# Editing a nanobody against an anti-sigma factor antagonist

The target is an anti-sigma factor antagonist from Nonomuraea, or possibly one domain of it.

Target sequence: MIVRPDGEGTVLLAGELDTLGARVLREHLESWFLRPSGRRLVLDASAVTFMDVAGLRVLVWAHERLGESGGELVLRRPAHPVLRLLDVCGPHGLVIDLD

The binder is a nanobody of 115 residues, whose three variable loops are called CDR1, CDR2 and CDR3.

Starting design: QVQLQESGGGLVQAGGSLRLSCAVSGIPVSLLDVYWYRQAPGKQRELVAIILTRGTIYYADSAKGRFTISRDNTKNTVYLQMDNLKPEDTAVYYCNAYFGDAQYWGQGTQVTVSS

Co-folded model of the target and the binder:
Amino acid sequence: MIVRPDGEGTVLLAGELDTLGARVLREHLESWFLRPSGRRLVLDASAVTFMDVAGLRVLVWAHERLGESGGELVLRRPAHPVLRLLDVCGPHGLVIDLD
Amino acid sequence: QVQLQESGGGLVQAGGSLRLSCAVSGIPVSLLDVYWYRQAPGKQRELVAIILTRGTIYYADSAKGRFTISRDNTKNTVYLQMDNLKPEDTAVYYCNAYFGDAQYWGQGTQVTVSS
Repeated sequence: MIVRPDGEGTVLLAGELDTLGARVLREHLESWFLRPSGRRLVLDASAVTFMDVAGLRVLVWAHERLGESGGELVLRRPAHPVLRLLDVCGPHGLVIDLD
Repeated sequence: QVQLQESGGGLVQAGGSLRLSCAVSGIPVSLLDVYWYRQAPGKQRELVAIILTRGTIYYADSAKGRFTISRDNTKNTVYLQMDNLKPEDTAVYYCNAYFGDAQYWGQGTQVTVSS
């Protein structure tokens, strides 16, 4: 799992969002939340090749964390594996942007 | 062997409507996640609309309020109804489908919207 900043408030995700990938993502986002940042975080998921429930739990955690501070998590251009898991497991309030 | 074939494109005046079809053979369409893309000359291919196996639908901003994706399991076909067409909708439209990890593409159908 690669987690790479791509401008202000945007983070690129690549690879597998499984148990290990979820840990990598969580550590990056915990660091991100410590900064004085905007209220909007965009996760570009166009290069995610796989996602399971561990990955979903991290996305839901981040969504709830931003909601506590009045912010918003946007899942941008999610790849097919991400959309497939959300279809099976339900949307969990995650905001999807195809653009 | 799974195959996708688009149809329904053509020339239409601005404000008009077209219905694109993505006919599926080799597998029930109910088992597929189906995506509509379009690509205008000199531009990158862009996503337009999605219908997932469980019926969840997403639209790109350019399609919201004007385009409707639907699925007819009896005809094994996914449709893209395009209303209030604009010249900027001129593109080749492609359907793309997933069965699990397997990905399939159609040949595309040309939509031309004149002013």

The site on the target combines a helical stretch (His80, Leu83, Arg84, Leu86, Asp87 and Val88) with a strand (Ile96 and Asp97) and the loop after it (Leu98 and Asp99). Numbering runs sequentially along each chain and follows no antibody scheme. All structures and binding changes here are computed predictions, and none has been measured.

## CDR3 and CDR2 along the helix

Does D101E, in CDR3, affect how the nanobody binds the target? It doesn't appear to: predicted binding is about the same, and the starting design remains the best so far. The binder's Asp101 forms a salt bridge with the target's Arg84. The longer glutamate only grazes that arginine, and the binder's Gly100 loses its backbone hydrogen bond to it. Keeping a negative charge nearby may be enough.

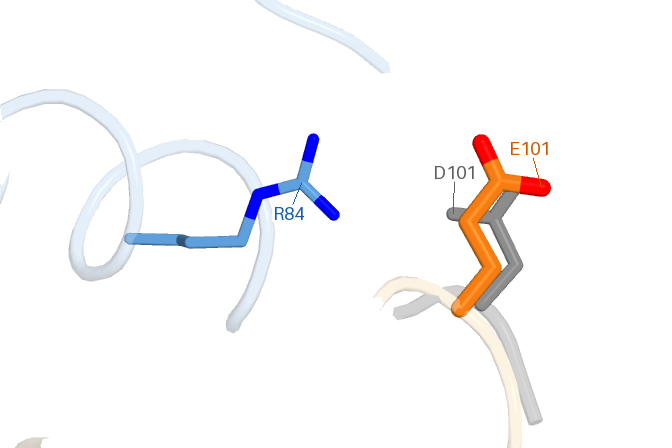
D101E beside the target's Arg84, with the old side chain in gray, the new one in orange and the target in blue. Here and below, any dashes link polar atoms that lie close in one sampled model; a bond that most other predictions lack is treated as absent in the text.

How does the L52P variant bind compared with the best design so far? It is predicted to bind far more weakly, and the edit is dropped. Leu52, in CDR2, rests against the target's Leu83 and Asp87. With proline there, the nanobody cannot be placed reliably on the target, so its new contacts are unknown. Proline restricts the backbone and lacks an amide hydrogen, which could distort the loop.

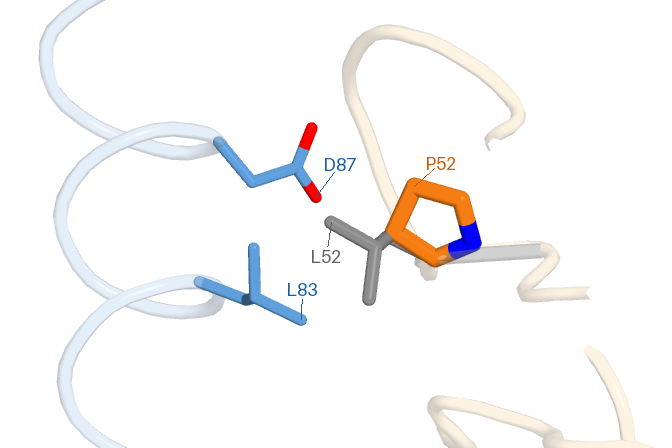
L52P laid onto the earlier design's pose, with the target's Leu83 and Asp87.

What is the binding outcome of Y98D, in CDR3? Predicted binding is severely impaired, so Tyr98 stays. Its ring lies against the target's His80, and aspartate keeps that contact while adding a hydrogen bond. However, the binder's Gly100 and Asp101 lose their bonds to the target's Arg84, and the binder's Tyr35 leaves the target's Leu83. The ring may help hold these neighbours in place.

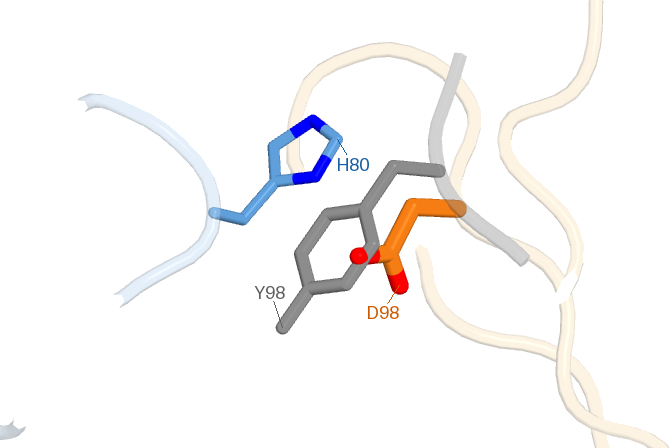
Y98D beside the target's His80.

Does T53S, in CDR2, make a difference to binding? Apparently not: the prediction hardly moves, and threonine stays. The binder's Thr53 hydrogen-bonds to the target's Asp87, whereas serine, which keeps the hydroxyl but lacks the methyl group, makes only faint contact. This particular bond seems dispensable.

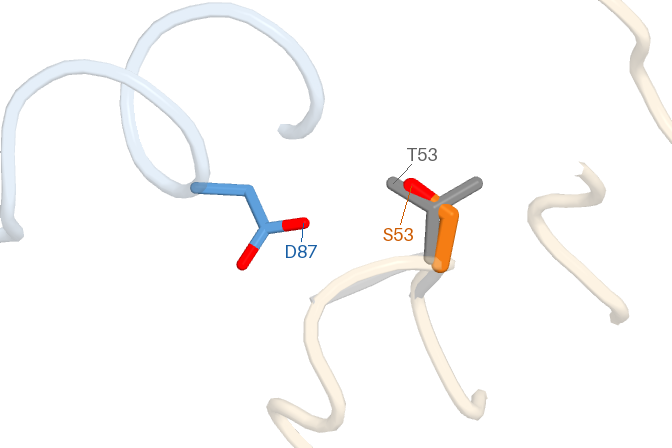
T53S next to the target's Asp87.

## Around the target's Leu98 and helical face

How does Y59L, in CDR2, compare with the best design so far? It is expected to bind about as well, and it is not adopted. Tyrosine and leucine both just brush the target's Leu98, so the aromatic ring and its hydroxyl appear to offer little that another bulky hydrophobic side chain cannot.

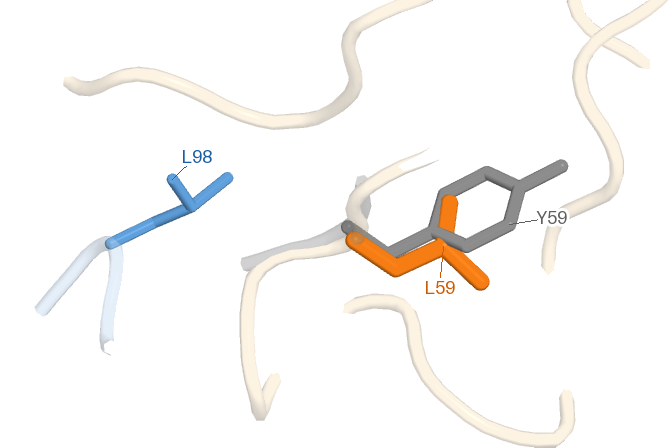
Y59L near the target's Leu98.

What does G100S, in CDR3, do to binding? Computed binding is essentially unchanged, and glycine is retained. The backbone of Gly100 hydrogen-bonds to the target's Arg84, while serine only skims the target's His80 and Arg84. As with D101E, losing this backbone bond carries no clear cost.

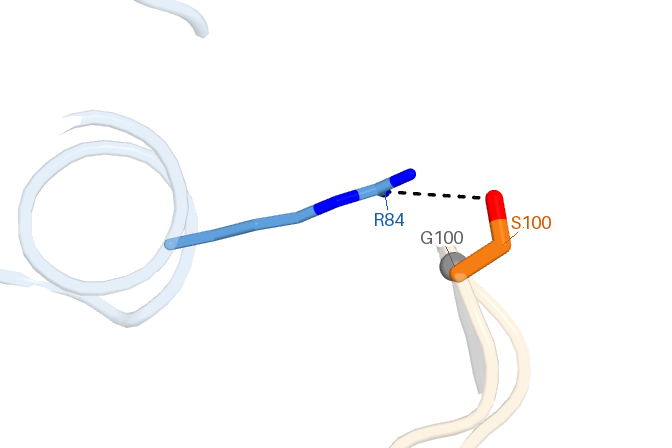
G100S with the target's Arg84.

Does Y35V, in CDR1, affect binding? It seems to: predicted binding weakens, and the edit is discarded. The binder's Tyr35 lies against the target's His80 and Leu83, while the smaller valine makes no lasting contact. The binder's Ile50 also shifts from the target's Leu98 to Leu83, and the binder's Thr56 settles against the target's Asp87. These mixed changes do not establish the cause.

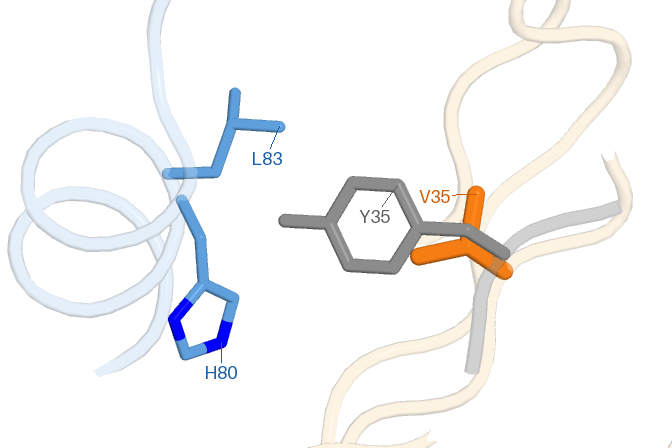
Y35V with the target's His80 and Leu83.

How does the Y59G variant bind relative to the best design so far? It is modelled as binding more weakly, so Tyr59 stays in CDR2. Glycine, like tyrosine, has only marginal contact with the target's Leu98, but the binder's framework residue Asp61 no longer rests against the target's Asp99. Since leucine is tolerated, a bulky hydrophobic side chain may steady this stretch of the nanobody.

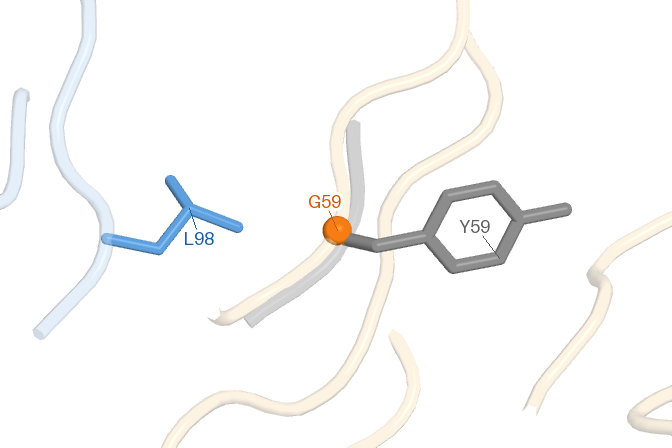
Y59G near the target's Leu98.

What comes of Y59Q at the same position? Predicted binding is impaired, and tyrosine again stays. Glutamine grazes the target's Leu98 just as tyrosine does, so the contacts do not explain the result. Taken together, the edits here suggest that hydrophobic character matters as well as size, perhaps within the nanobody itself.

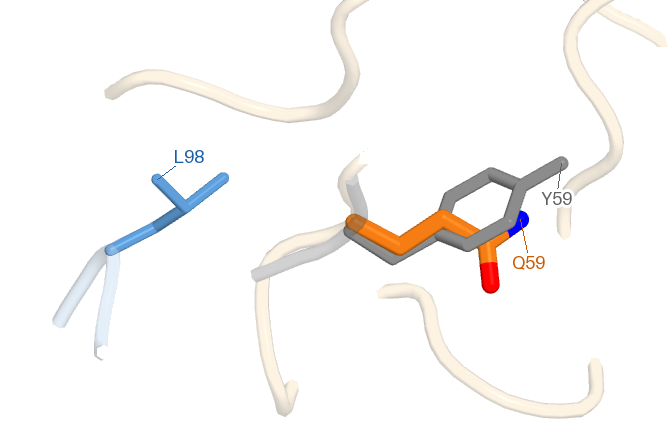
Y59Q alongside the target's Leu98.

## Facing the target's His80 and Arg84

Does Y98W, in CDR3, alter binding? It doesn't seem to: the computed outcome is about the same, and the edit is not carried forward. Tryptophan lies against the target's His80 as tyrosine does, with no contacts lost elsewhere. Set beside Y98D, this suggests that a broad aromatic face suits the histidine ring.

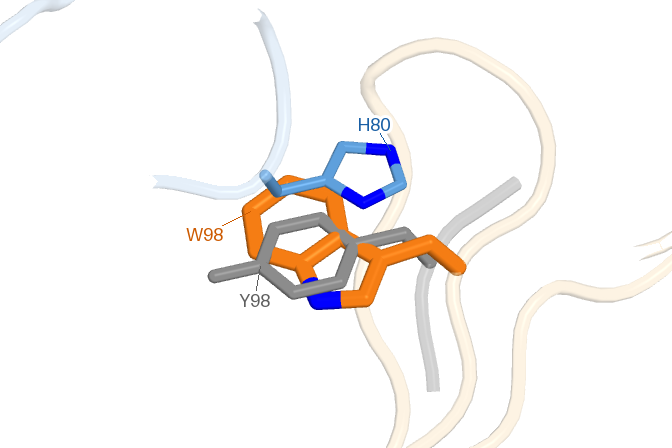
Y98W beside the target's His80.

How does the D101L variant compare with the best design so far? It is predicted to bind less tightly, so Asp101 stays in CDR3. Leucine gives up the salt bridge to the target's Arg84 and finds no stable contact, and the binder's Gly100 loses its backbone bond too. Glutamate loses the same bonds without penalty, which points to the missing negative charge as the likely cause.

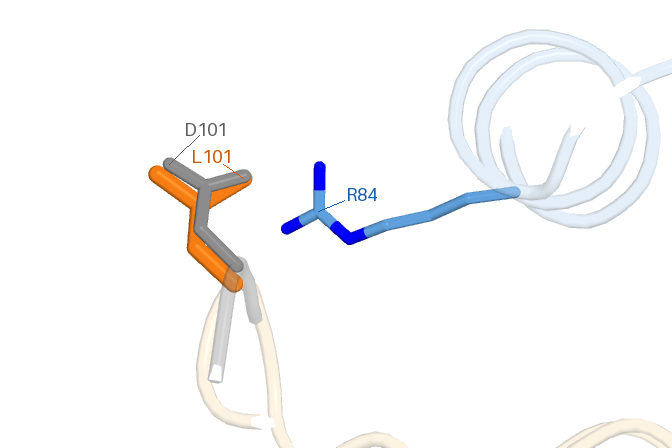
D101L with the target's Arg84.

What is the outcome of Y35S, in CDR1? Predicted binding improves, and this variant becomes the best design so far. Serine gives up tyrosine's contacts with the target's His80 and Leu83 and makes no steady ones of its own, while the binder's Ile50 moves from the target's Leu98 to Leu83. Valine produces much the same rearrangement with the opposite outcome, so the contacts cannot explain the gain. A small polar side chain may suit this spot better than a branched hydrophobic one.

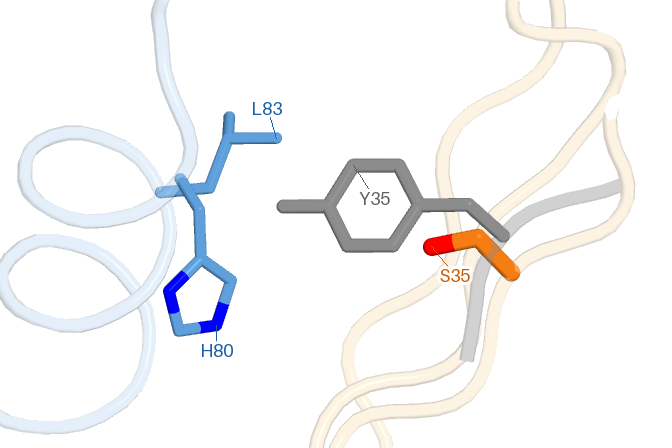
Y35S with the target's His80 and Leu83.

Does D101Y affect binding in the design that now carries Y35S? It appears to: modelled binding weakens, and aspartate stays. Tyrosine trades CDR3's salt bridge for glancing contacts with the target's Phe50 and Arg84. Like leucine, it is uncharged, which supports the inference that this position favors an acidic side chain near the arginine.

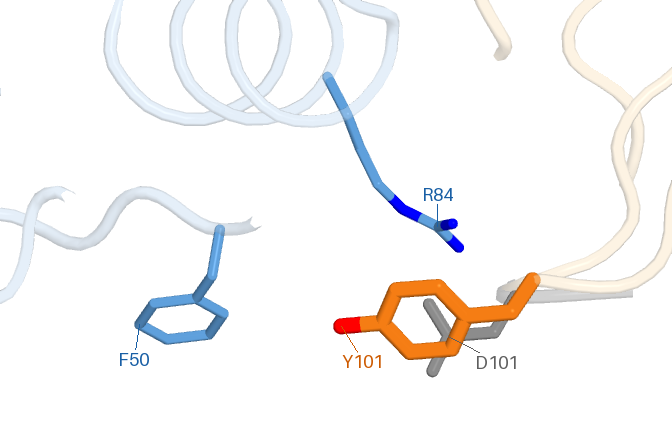
D101Y with the target's Phe50 and Arg84.

## The loops around the target's Arg84 and Asp87

How does G55A, in CDR2, measure up to the best design so far? It is expected to bind about equally well, and glycine is kept. Both residues scarcely reach the target's Asp87. The loop seems to have room for a methyl group without gaining anything from it.

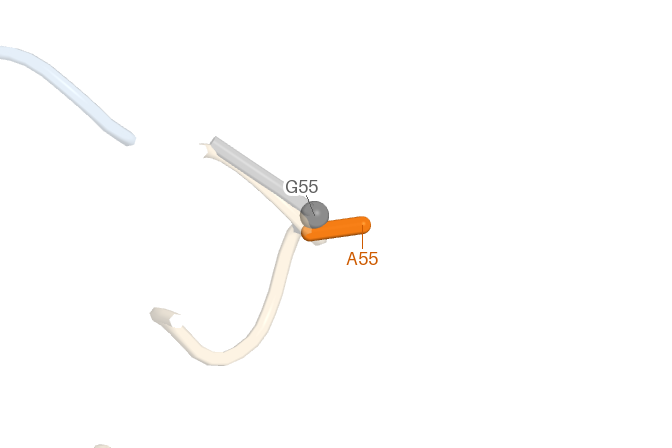
G55A, with no target residue close enough to be drawn.

What happens to binding with Y98S, in CDR3? It is predicted to be impaired, so Tyr98 remains. Serine exchanges the ring's contact with the target's His80 for a hydrogen bond to the target's Arg84. That arginine now forms its salt bridge with the binder's Asp33 in place of Asp101, and Asp33 is no longer close to the like charge of the target's Asp87. These changes look attractive but apparently do not make up for the aromatic ring.

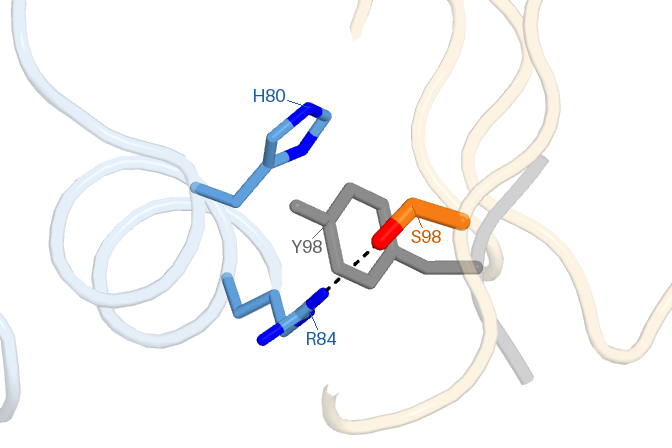
Y98S with the target's His80 and Arg84.

Does T56S, in CDR2, change how the nanobody binds? It seems to: predicted binding improves, and T56S joins Y35S in the best design so far. The binder's Thr56 already hydrogen-bonds to the target's Asp87 and sits against it. Serine keeps both interactions and adds a backbone hydrogen bond to the same residue. Removing the methyl group may let the loop fit more closely around the carboxylate, a good acceptor for both hydroxyl and amide hydrogens.

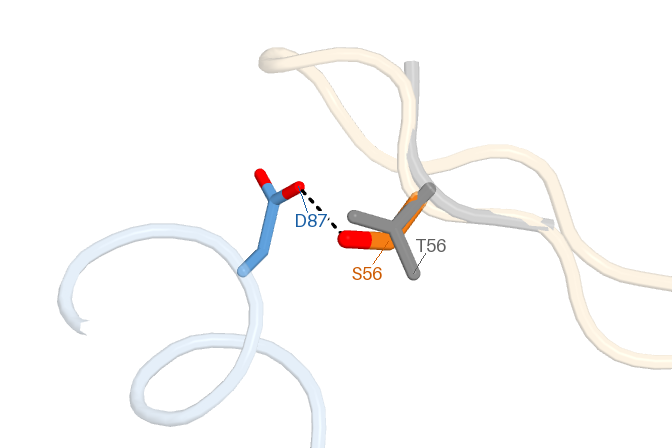
T56S next to the target's Asp87.

## CDR1 and CDR2 around the target's Leu83

How does the D33Y variant bind compared with the best design so far? Its computed binding is about the same, so Asp33 stays in CDR1. Tyrosine preserves aspartate's hydrogen bond and close contact with the target's His80, reaches Leu83 and removes a like charge near Asp87. The binder's Ile50 and Thr53 gain contact with the target's Leu98 and Asp87 respectively, and the binder's Arg54 hydrogen-bonds to the backbone of the target's Val88.

In exchange, the binder's Leu52 leaves the target's Leu83, and the target's Asp87 loses its snug fit against Arg54 and its backbone bond from the binder's Ser56. The gains and losses plausibly cancel.

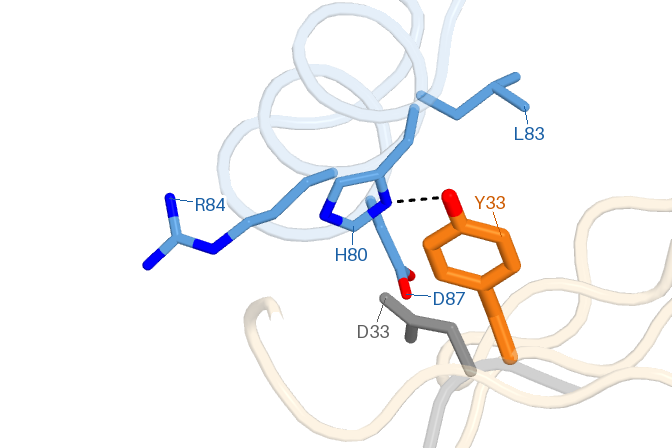
D33Y with the target's His80, Leu83, Arg84 and Asp87.

What is the binding outcome of Y58E, in CDR2? Predicted binding is greatly impaired, and the edit is dropped. The binder's Tyr58 spans a hydrophobic patch formed by the target's Leu83, Ile96 and Leu98. Glutamate still meets Ile96 and Leu98 but loses Leu83. The cost probably comes from breaking this link between helix and strand and from placing a charge against a nonpolar surface.

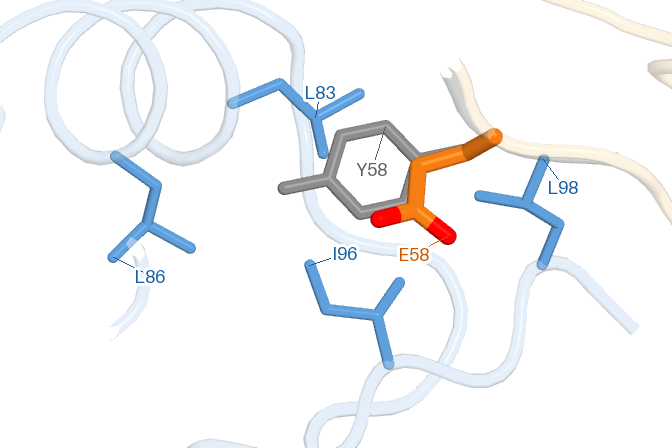
Y58E with the target's Leu83, Leu86, Ile96 and Leu98.

## The whole interface

The best design overall carries Y35S and T56S, and it is predicted to bind better than the starting design, with a confidently modelled interface.

Final design: QVQLQESGGGLVQAGGSLRLSCAVSGIPVSLLDVSWYRQAPGKQRELVAIILTRGSIYYADSAKGRFTISRDNTKNTVYLQMDNLKPEDTAVYYCNAYFGDAQYWGQGTQVTVSS

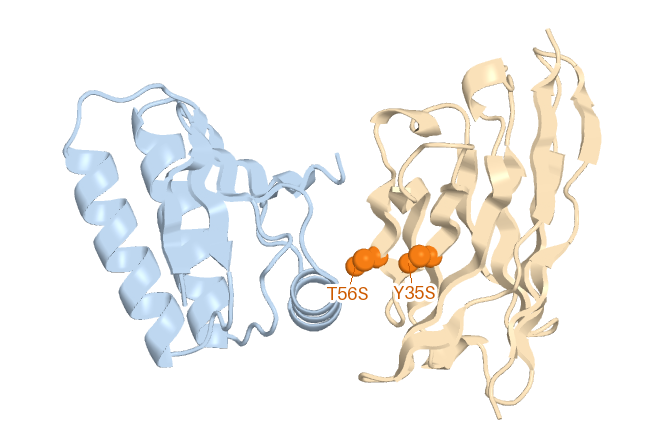
The final complex, with the target in pale blue, the binder in pale orange and the side chains changed by Y35S and T56S as orange spheres.

The predictions favor a binder that covers the target's hydrophobic patch with nonpolar or aromatic side chains. The binder's Tyr58 spans the patch, its Ile50 and Leu52 meet the target's Leu83, and its framework Leu47 meets the target's Leu98. They also favor hydrogen-bond donors around the target's Asp87, supplied by the CDR2 backbone at positions 53, 54 and 56 and by the hydroxyl at 56, where serine does better than threonine.

Against the target's His80, which also hydrogen-bonds to the binder's Asp33, the preference is for tyrosine or tryptophan at binder position 98. Away from the steady contacts, the binder fares best with serine at 35, a bulky hydrophobic residue at 59 and an acidic one at 101, although the salt bridge to the target's Arg84 is not among the final design's contacts.

The predictions argue most strongly against proline at binder position 52, glutamate at 58 and aspartate at 98. They also disfavor valine at 35, glycine or glutamine at 59, serine at 98, and leucine or tyrosine at 101.